Q: How does a nanobody grip a largely helical surface where oily side chains lie among charged and polar ones? The target is replication factor A protein 3 from Diversisporales, possibly just one domain of it.

Target: MSDVINKATPRINSTLLSKYRNEVVRLIGRVKESSKNSAVLEASDKGQIRILLSPETILQANKIVEIIGRVRDDHSLQELNTTNFGEEFDLDLYENAVQVAQKYSKLFF

Starting nanobody: QVQLVESGGGLVQAGGSLRLSCAASGRTSSIILMGWFRQAQGKEREFVATIFAVDGVTYYTNSVKGRFTISRDDATNTVYLQMNSLKPEDTAIYYCAAIALLPGSSPGSGDFGPYWGQGTQVTVSS

This is the structural model for those sequences.
């Protein structure tokens, strides 16, 4: 019962990758760089995460995106779905959302 | 501090609908998420639905998925729970809840507290 809020796609930042190895997670971050089949995002906690992009996915530097993806053994994130939030997204509020989802998963959710 | 006021509860026949409202006031910019919990007589309080302020993403407990919808009006800091196809087992006191930064806390500090409304009774008769 307390884990319902995180059941399908837990919200993560860079420090949570090891906790969710081989699981599908949700991460929002700013694109720092992008190349063929890969990108680097800056997560809400300022940590950098390497993203393994599907062949059809194109990301633009400085855009804020949401990646739903599978955490790999090397802590890269294999993209399954991408949503573009543009440049006006509150990443500080998102970091609070990550912390709330972790802290309250056992008490109220 | 954040204050939460529920309304919209009542008595309804099985198969019917109700819409609950929860108006937030006070330090509403500190709200990270809002949601609904319920407590049936003799049972523990259980999660029903939640919505995150940052991106509007919603979560539901399995027993209400497809029947209940949570939504939020940012302009009025009000969340709603539309309850359709109500069943007798939905009978409970429904509580609005918010998780918000504690007063004096820095963003990202991890200092959050839950805030609860007074509850509103929903009774579904067969």
């Amino acid at each position: 019962m307390s884990d319902v809020i995180n059941k399908a796609t837990p919200r993560i930042n860079s420090t949570l990758l090891s906790k969710y190895r081989n699981e599908v997670v949700r991460l929002i971050g700013r694109v720092k760089e992008s190349s063929k089949n890969s990108a680097v995002l800056e997560a809400s906690d300022k940590g950098q995460i390497r993203i393994l992009l599907s062949p059809e996915t194109i990301l633009q530097a400085n855009k804020i995106v949401e990646i739903i993806g599978r955490v790999r053994d090397d802590h890269s994130l294999q993209e399954l779905n991408t949503t573009n939030f543009g440049e006006e997204f509150d990443l500080d509020l998102y970091e609070n959302a990550v912390q709330v989802a972790q802290k309250y998963s056992k008490l109220f959710f | 501090q954040v204050q939460l006021v529920e309304s919209g509860g009542g008595l309804v026949q099985a198969g019917g609908s109700l819409r609950l409202s929860c108006a937030a006031s006070g330090r509403t910019s500190s709200i990270i998420l809002m949601g609904w919990f319920r407590q049936a007589q003799g049972k523990e309080r259980e999660f029903v639905a939640t919505i995150f302020a940052v991106d509007g993403v919603t979560y539901y407990t399995n027993s209400v998925k497809g029947r209940f919808t949570i939504s939020r009006d940012d302009a009025t800091n009000t969340v709603y729970l539309q309850m359709n196809s109500l069943k007798p087992e939905d009978t409970a006191i429904y509580y609005c809840a918010a998780i918000a930064l504690l007063p004096g806390s820095s963003p990202g500090s991890g200092d959050f507290g839950p805030y609860w409304g007074q509850g509103t009774q929903v009774t579904v008769s067969s």

A: It has to bury the oily groups without stranding the polar ones. Every structure and outcome here is a computer prediction, unconfirmed by experiment. Numbering is sequential along each chain, with no antibody scheme. Mutations are always in the nanobody, and each mutant is compared with the template, the best design so far.

Q: What happens with glutamate in place of Gly113 and leucine in place of Pro114, in CDR3?

A: The mutant ranks higher and becomes the template. Both old residues only graze the target's Tyr104. Glu113 finds no steady partner, but Leu114 packs against the target's Phe108. That hydrophobic contact is a plausible reason, though the two mutations are not separated.

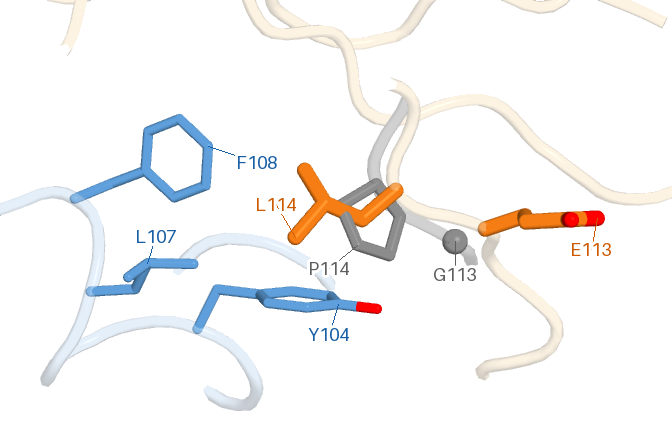
Leu114 and Glu113 near the target's Tyr104, Leu107 and Phe108, with old side chains gray, new ones orange and target residues blue. These views use one predicted model apiece and draw its polar contacts as dashes; the discussion ignores those that don't recur across predictions.

Q: And phenylalanine in place of Ile32 in CDR1, with serine in place of Gly110 in CDR3?

A: It ranks far lower. Ile32 lies against the target's Asn96, Ala97 and Val100, while the ring trades Ala97 for Leu93, perhaps fitting the helix less well. Ser110 keeps the backbone hydrogen bond to the target's Lys103, but nanobody Pro107 leaves the target's Asp92.

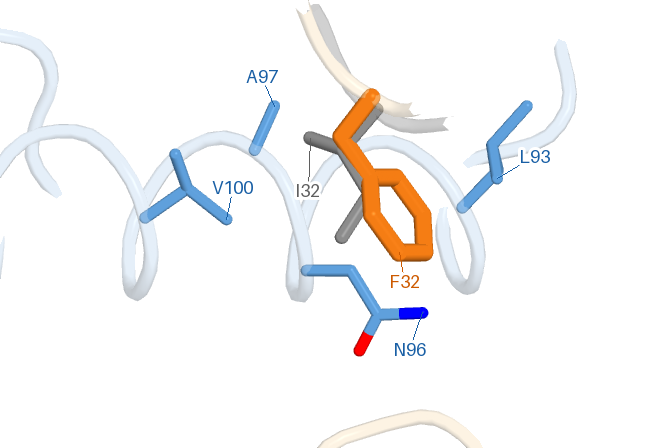
Phenylalanine in place of Ile32, by the target's Leu93, Asn96, Ala97 and Val100.

Q: What about glutamate in place of Asp55 and leucine in place of Tyr59, in CDR2?

A: This comes out far behind, with no reliable binding pose predicted. In the template, Asp55 forms a salt bridge with the target's Arg11, close to the like-charged Glu66, and Tyr59 rests on the target's Ala8 and Phe109. A longer acid might fit badly between those charges, but losing the ring could also matter.

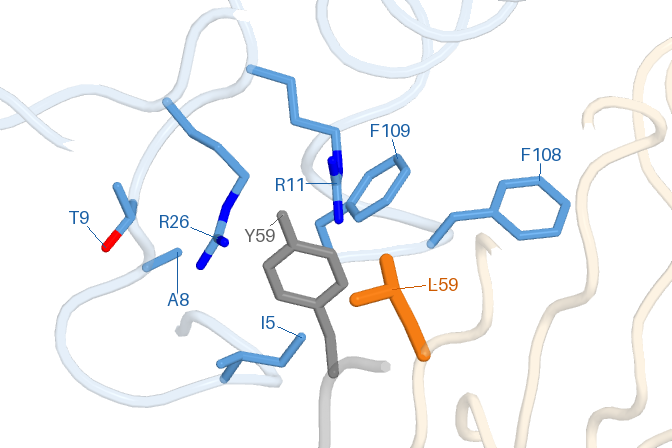
Leucine in place of Tyr59, with target residues including Ala8, Arg11 and Phe109.

Q: Isoleucine in place of Phe52, also in CDR2, and asparagine in place of Asp55?

A: The mutant ranks much lower. Phe52 packs against the target's Arg11, Ala97 and Phe109, which isoleucine hardly reaches. Asn55 still touches the target's Phe89, but a neutral amide cannot form the salt bridge. New contacts from nanobody Leu33 and Thr50 apparently do not compensate.

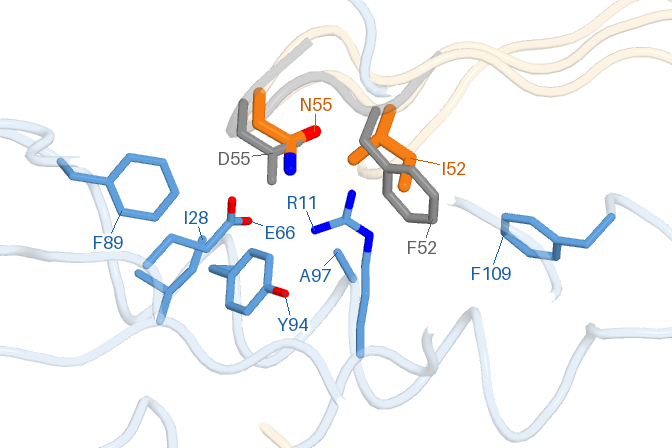
Ile52 and Asn55 near the target's Arg11, Glu66, Phe89, Ala97 and Phe109.

Q: Leucine in place of Phe52, with asparagine in place of Ile99 in CDR3?

A: It falls far behind in the prediction. Leu52 keeps the target's Arg11 and Phe109 but loses Ala97. Asn99 meets the same target residues as isoleucine, Val100, Tyr104 and Phe108, yet burying an amide among them is probably costly.

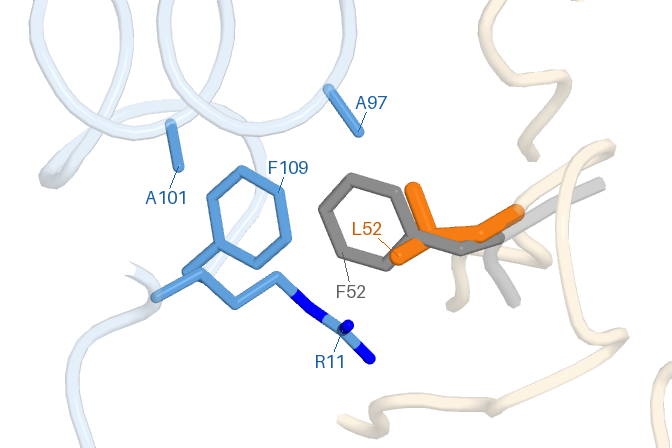
Leucine in place of Phe52, by the target's Arg11, Ala97, Ala101 and Phe109.

Q: Tryptophan in place of Phe52 and threonine in place of Asp55?

A: This ranks far lower, and the prediction settles on no dependable pose. Tryptophan may be too bulky for the space by the target's Ala97, and threonine has no charge to offer Arg11.

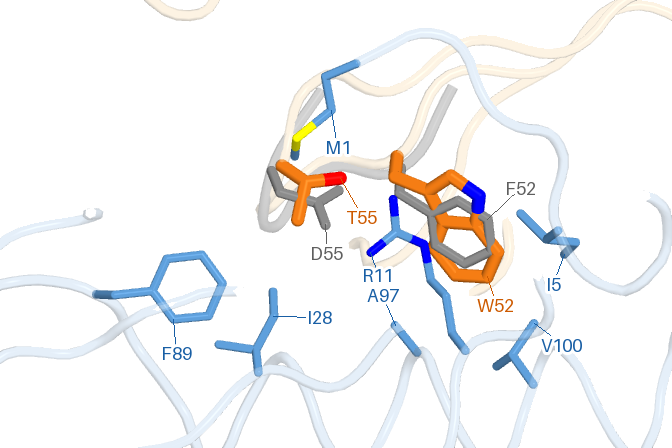
Trp52 and Thr55, with target residues including Arg11, Phe89 and Ala97.

Q: Phenylalanine in place of Val57 in CDR2, and isoleucine in place of Leu114?

A: It ranks about level, so the template stays. Phe57 leans on the target's Arg26 as valine does. Ile114 keeps the target's Phe108 and adds Tyr104, suggesting that either aliphatic shape suits this patch.

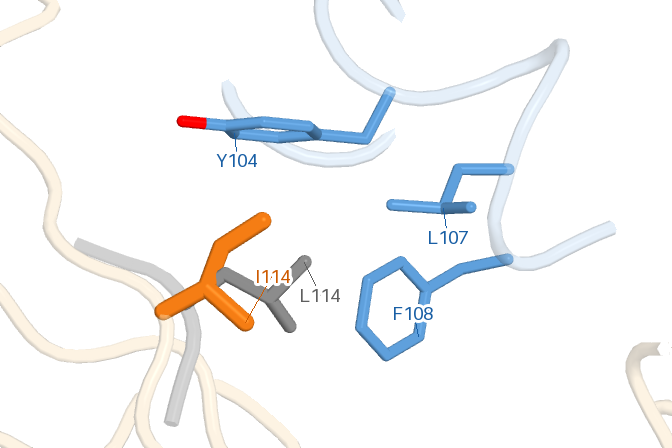
Isoleucine in place of Leu114, by the target's Tyr104, Leu107 and Phe108.

Q: Leucine in place of Phe52, with lysine in place of Tyr59?

A: The mutant comes out far behind. On the target, Leu52 retains only Arg11, and Lys59 keeps Phe109 but loses Ala8. Both flat rings are gone, and a positive charge near the target's Arg11 may add to the cost.

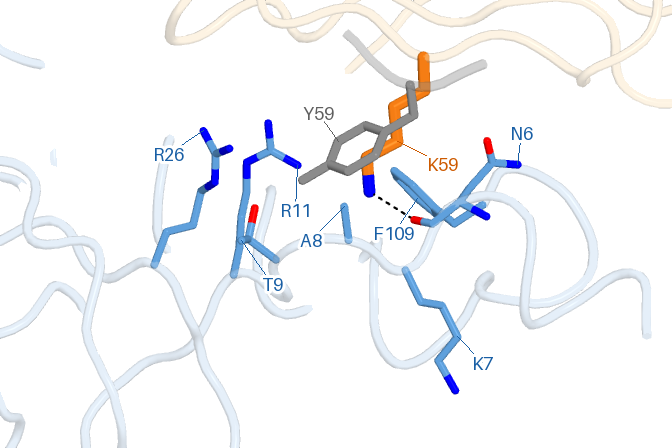
Lysine in place of Tyr59, with target residues including Ala8, Arg11 and Phe109.

Q: Valine in place of Ile99 and glycine in place of Ser106, in CDR3?

A: The ranking is essentially unchanged, as is the template. Valine covers the same Val100, Tyr104 and Phe108 on the target, so a smaller hydrophobe seems adequate. Either residue at 106 only brushes the target's Asn96.

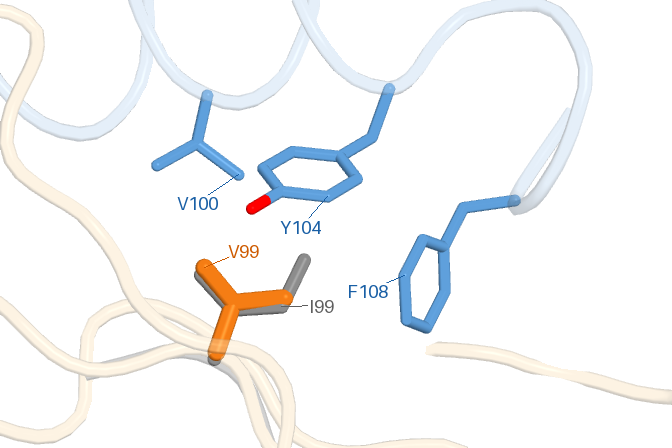
Valine in place of Ile99, by the target's Val100, Tyr104 and Phe108.

Q: Valine in place of Ile32, and isoleucine in place of Phe112 in CDR3?

A: It ranks lower. Val32 preserves isoleucine's contacts. Phe112 spans the target's Asn96, Gln99, Val100 and Tyr104, whereas Ile112 gives up the first two and picks up Lys103. A ring probably covers this stretch of helix better.

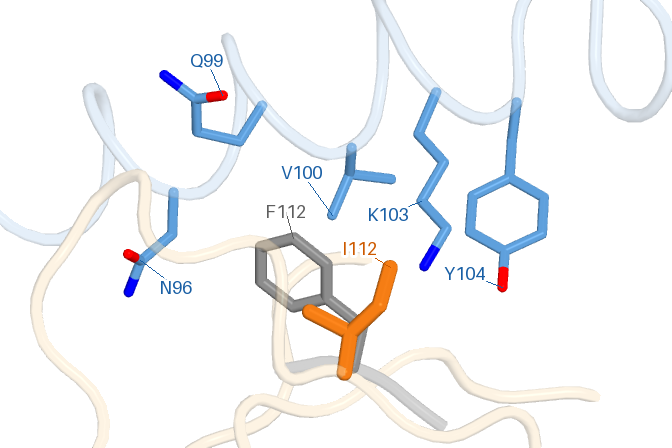
Isoleucine in place of Phe112, along the target's Asn96, Gln99, Val100, Lys103 and Tyr104.

Q: Alanine in place of Gly110 and arginine in place of Leu114?

A: This comes out behind. Ala110 loses the backbone hydrogen bond to the target's Lys103, and nanobody Gly108 loses its own to the target's Asn96. Arg114 leaves the target's Phe108 and just skims Leu107. Both polar and hydrophobic contacts suffer, so either mutation could be responsible.

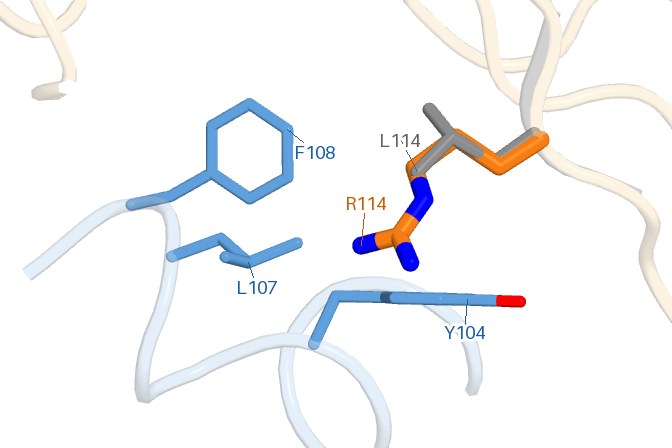
Arginine in place of Leu114, near the target's Tyr104, Leu107 and Phe108.

Q: Tyrosine in place of Phe52 and asparagine in place of Asp55?

A: The mutant ranks far lower, with no trustworthy pose. Asparagine removes the charge that pairs with the target's Arg11, and tyrosine may push a hydroxyl into the space by Ala97. Their separate effects are unknown.

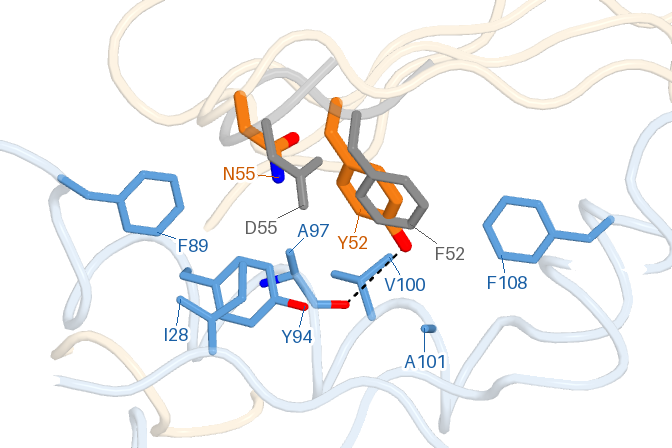
Tyr52 and Asn55, with target residues including Phe89, Tyr94 and Ala97.

Q: Glycine in place of Val57 and aspartate in place of Leu114?

A: It ranks lower. Gly57 gives up the target's Arg26 and scarcely meets Arg11. Asp114 holds no steady contact where leucine covers the target's Phe108, as might be expected of a charge facing an oily patch. Nanobody Gly110 also loses its hydrogen bond.

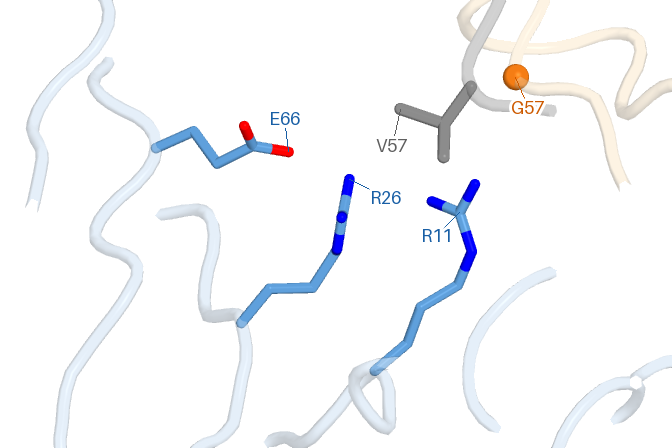
Glycine in place of Val57, near the target's Arg11, Arg26 and Glu66.

Q: Aspartate in place of Ala53 in CDR2, and valine in place of the nanobody's Ala97 in CDR3?

A: The prediction puts it behind. Ala53 grazes the target's Leu93 and nanobody Ala97 touches the target's Phe108, but neither replacement keeps a steady contact. Nanobody Leu114 also shifts from Phe108 to Tyr104, so the larger side chains may disturb neighbouring packing.

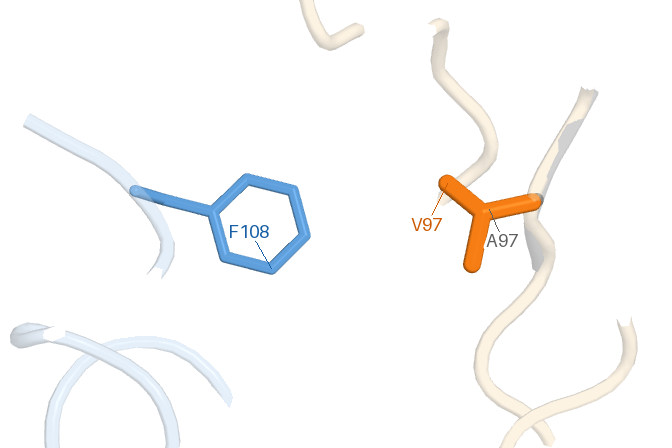
Valine in place of nanobody Ala97, near the target's Phe108.

Q: Glutamate in place of both Asp55 and the nanobody's Ala97?

A: This ranks far lower and yields no credible pose. Glu55 keeps the charge but may overshoot the target's Arg11 or approach Glu66, while Glu97 would bring an acid beside the target's Phe108.

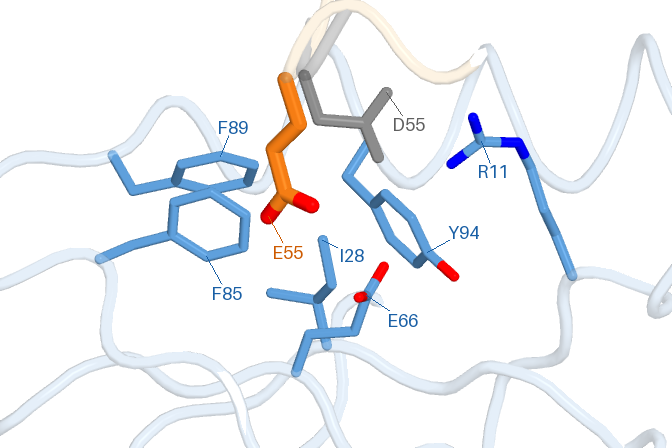
Glutamate in place of Asp55, laid onto the template's pose near the target's Arg11, Glu66 and Phe89.

Q: Tryptophan in place of Ile99 and asparagine in place of Phe112?

A: It comes out behind. Trp99 trades the target's Phe108 for Leu107, and Asn112 keeps only Val100 of the target residues the ring covers. Other contacts rearrange, and the reduced cover of the helix is one likely cost.

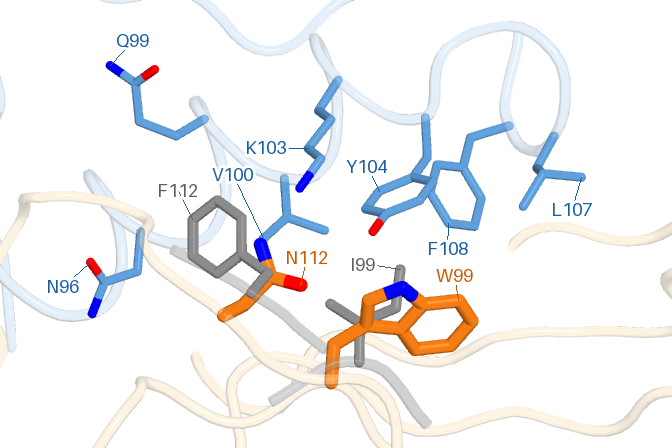
Trp99 and Asn112, with target residues including Val100, Tyr104, Leu107 and Phe108.

Q: Glycine in place of Val57, with tyrosine in place of Phe112?

A: The mutant ranks higher and is the new template. Tyr112 keeps a ring against the target's Asn96, Gln99 and Val100 and adds a hydrogen bond to Asn96, a plausible source of the gain. Gly57 again lets go of the target's Arg26, so that contact appears dispensable, and the earlier Gly57 mutant may owe its decline to Asp114.

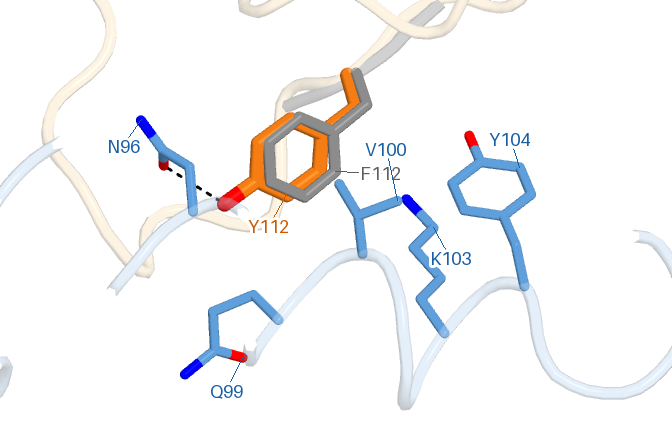
Tyrosine in place of Phe112, along the target's Asn96, Gln99, Val100, Lys103 and Tyr104.

Q: Threonine in place of Val54 and phenylalanine in place of Tyr59, in CDR2?

A: It ranks far lower. Val54 nestles among the target's Phe89, Leu93 and Tyr94. Threonine exchanges Phe89 for Ala97 and brings a hydroxyl into an oily pocket, which is probably unfavorable. Phe59 keeps the target's Phe109 but loses tyrosine's contact with Lys7.

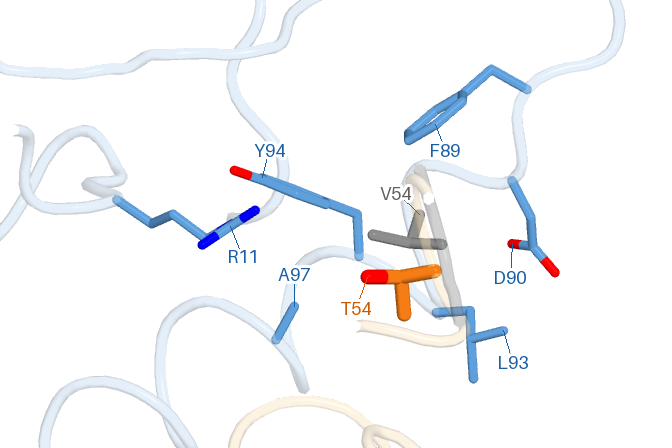
Threonine in place of Val54, by the target's Phe89, Leu93, Tyr94 and Ala97.

Q: Valine in place of Thr50 in CDR2, and proline in place of Gly108 in CDR3?

A: This comes out ahead and becomes the template. Thr50 touches the target's Phe108, while valine, with a methyl where the hydroxyl was, also reaches Ile5. Nanobody Phe52 and Tyr59 move from the target's Phe109 to Ile5, and nanobody Phe47 gains Val4. Pro108, like glycine, has little contact, though it could stiffen the loop. Either mutation may contribute.

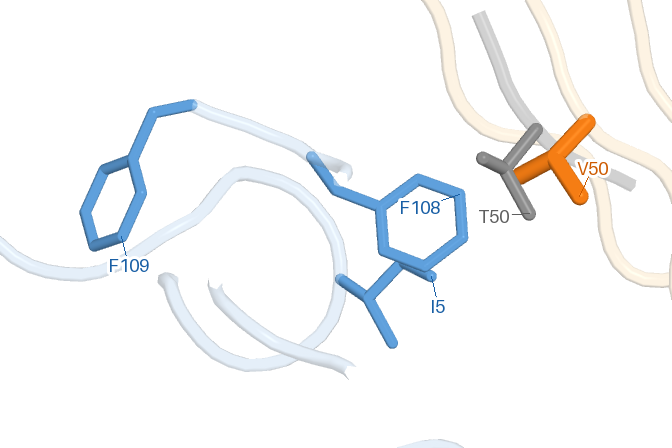
Valine in place of Thr50, by the target's Ile5, Phe108 and Phe109.

Q: Which design is best overall?

A: That last template ranks far higher than the start, with a confidently predicted interface. It carries Val50, Gly57, Pro108, Tyr112, Glu113 and Leu114.

Final nanobody: QVQLVESGGGLVQAGGSLRLSCAASGRTSSIILMGWFRQAQGKEREFVAVIFAVDGGTYYTNSVKGRFTISRDDATNTVYLQMNSLKPEDTAIYYCAAIALLPGSSPPSGDYELYWGQGTQVTVSS

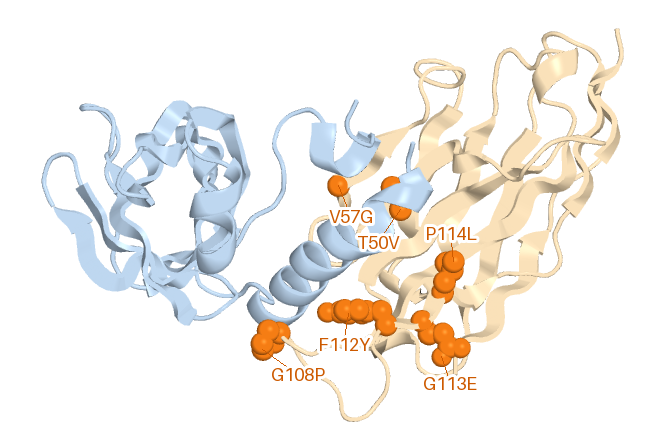
The final complex, with the target pale blue, the nanobody pale orange and side chains that differ from the start as orange spheres.

Q: What does this target want from a binder?

A: Mutations come in pairs, so single positions are inferences. In CDR2, the predictions favor Asp55 paired with the target's Arg11, Phe52 beside it, Val54 in the pocket of Phe89, Leu93 and Tyr94, and Val50 and Tyr59 against the target's Ile5. Every mutant that alters 52, 54, 55 or 59 ranks far lower.

Along the helix bearing the target's Val100, they favor compact aliphatic residues at nanobody positions 32 and 99, glycine at 110, and at 112 a ring that can also hydrogen-bond. Leucine or isoleucine at 114 suits the target's Leu107 and Phe108. They disfavor charges at 114, polar groups at 54 or 99, larger residues at nanobody positions 53 and 97, and changes to the length or charge of Asp55.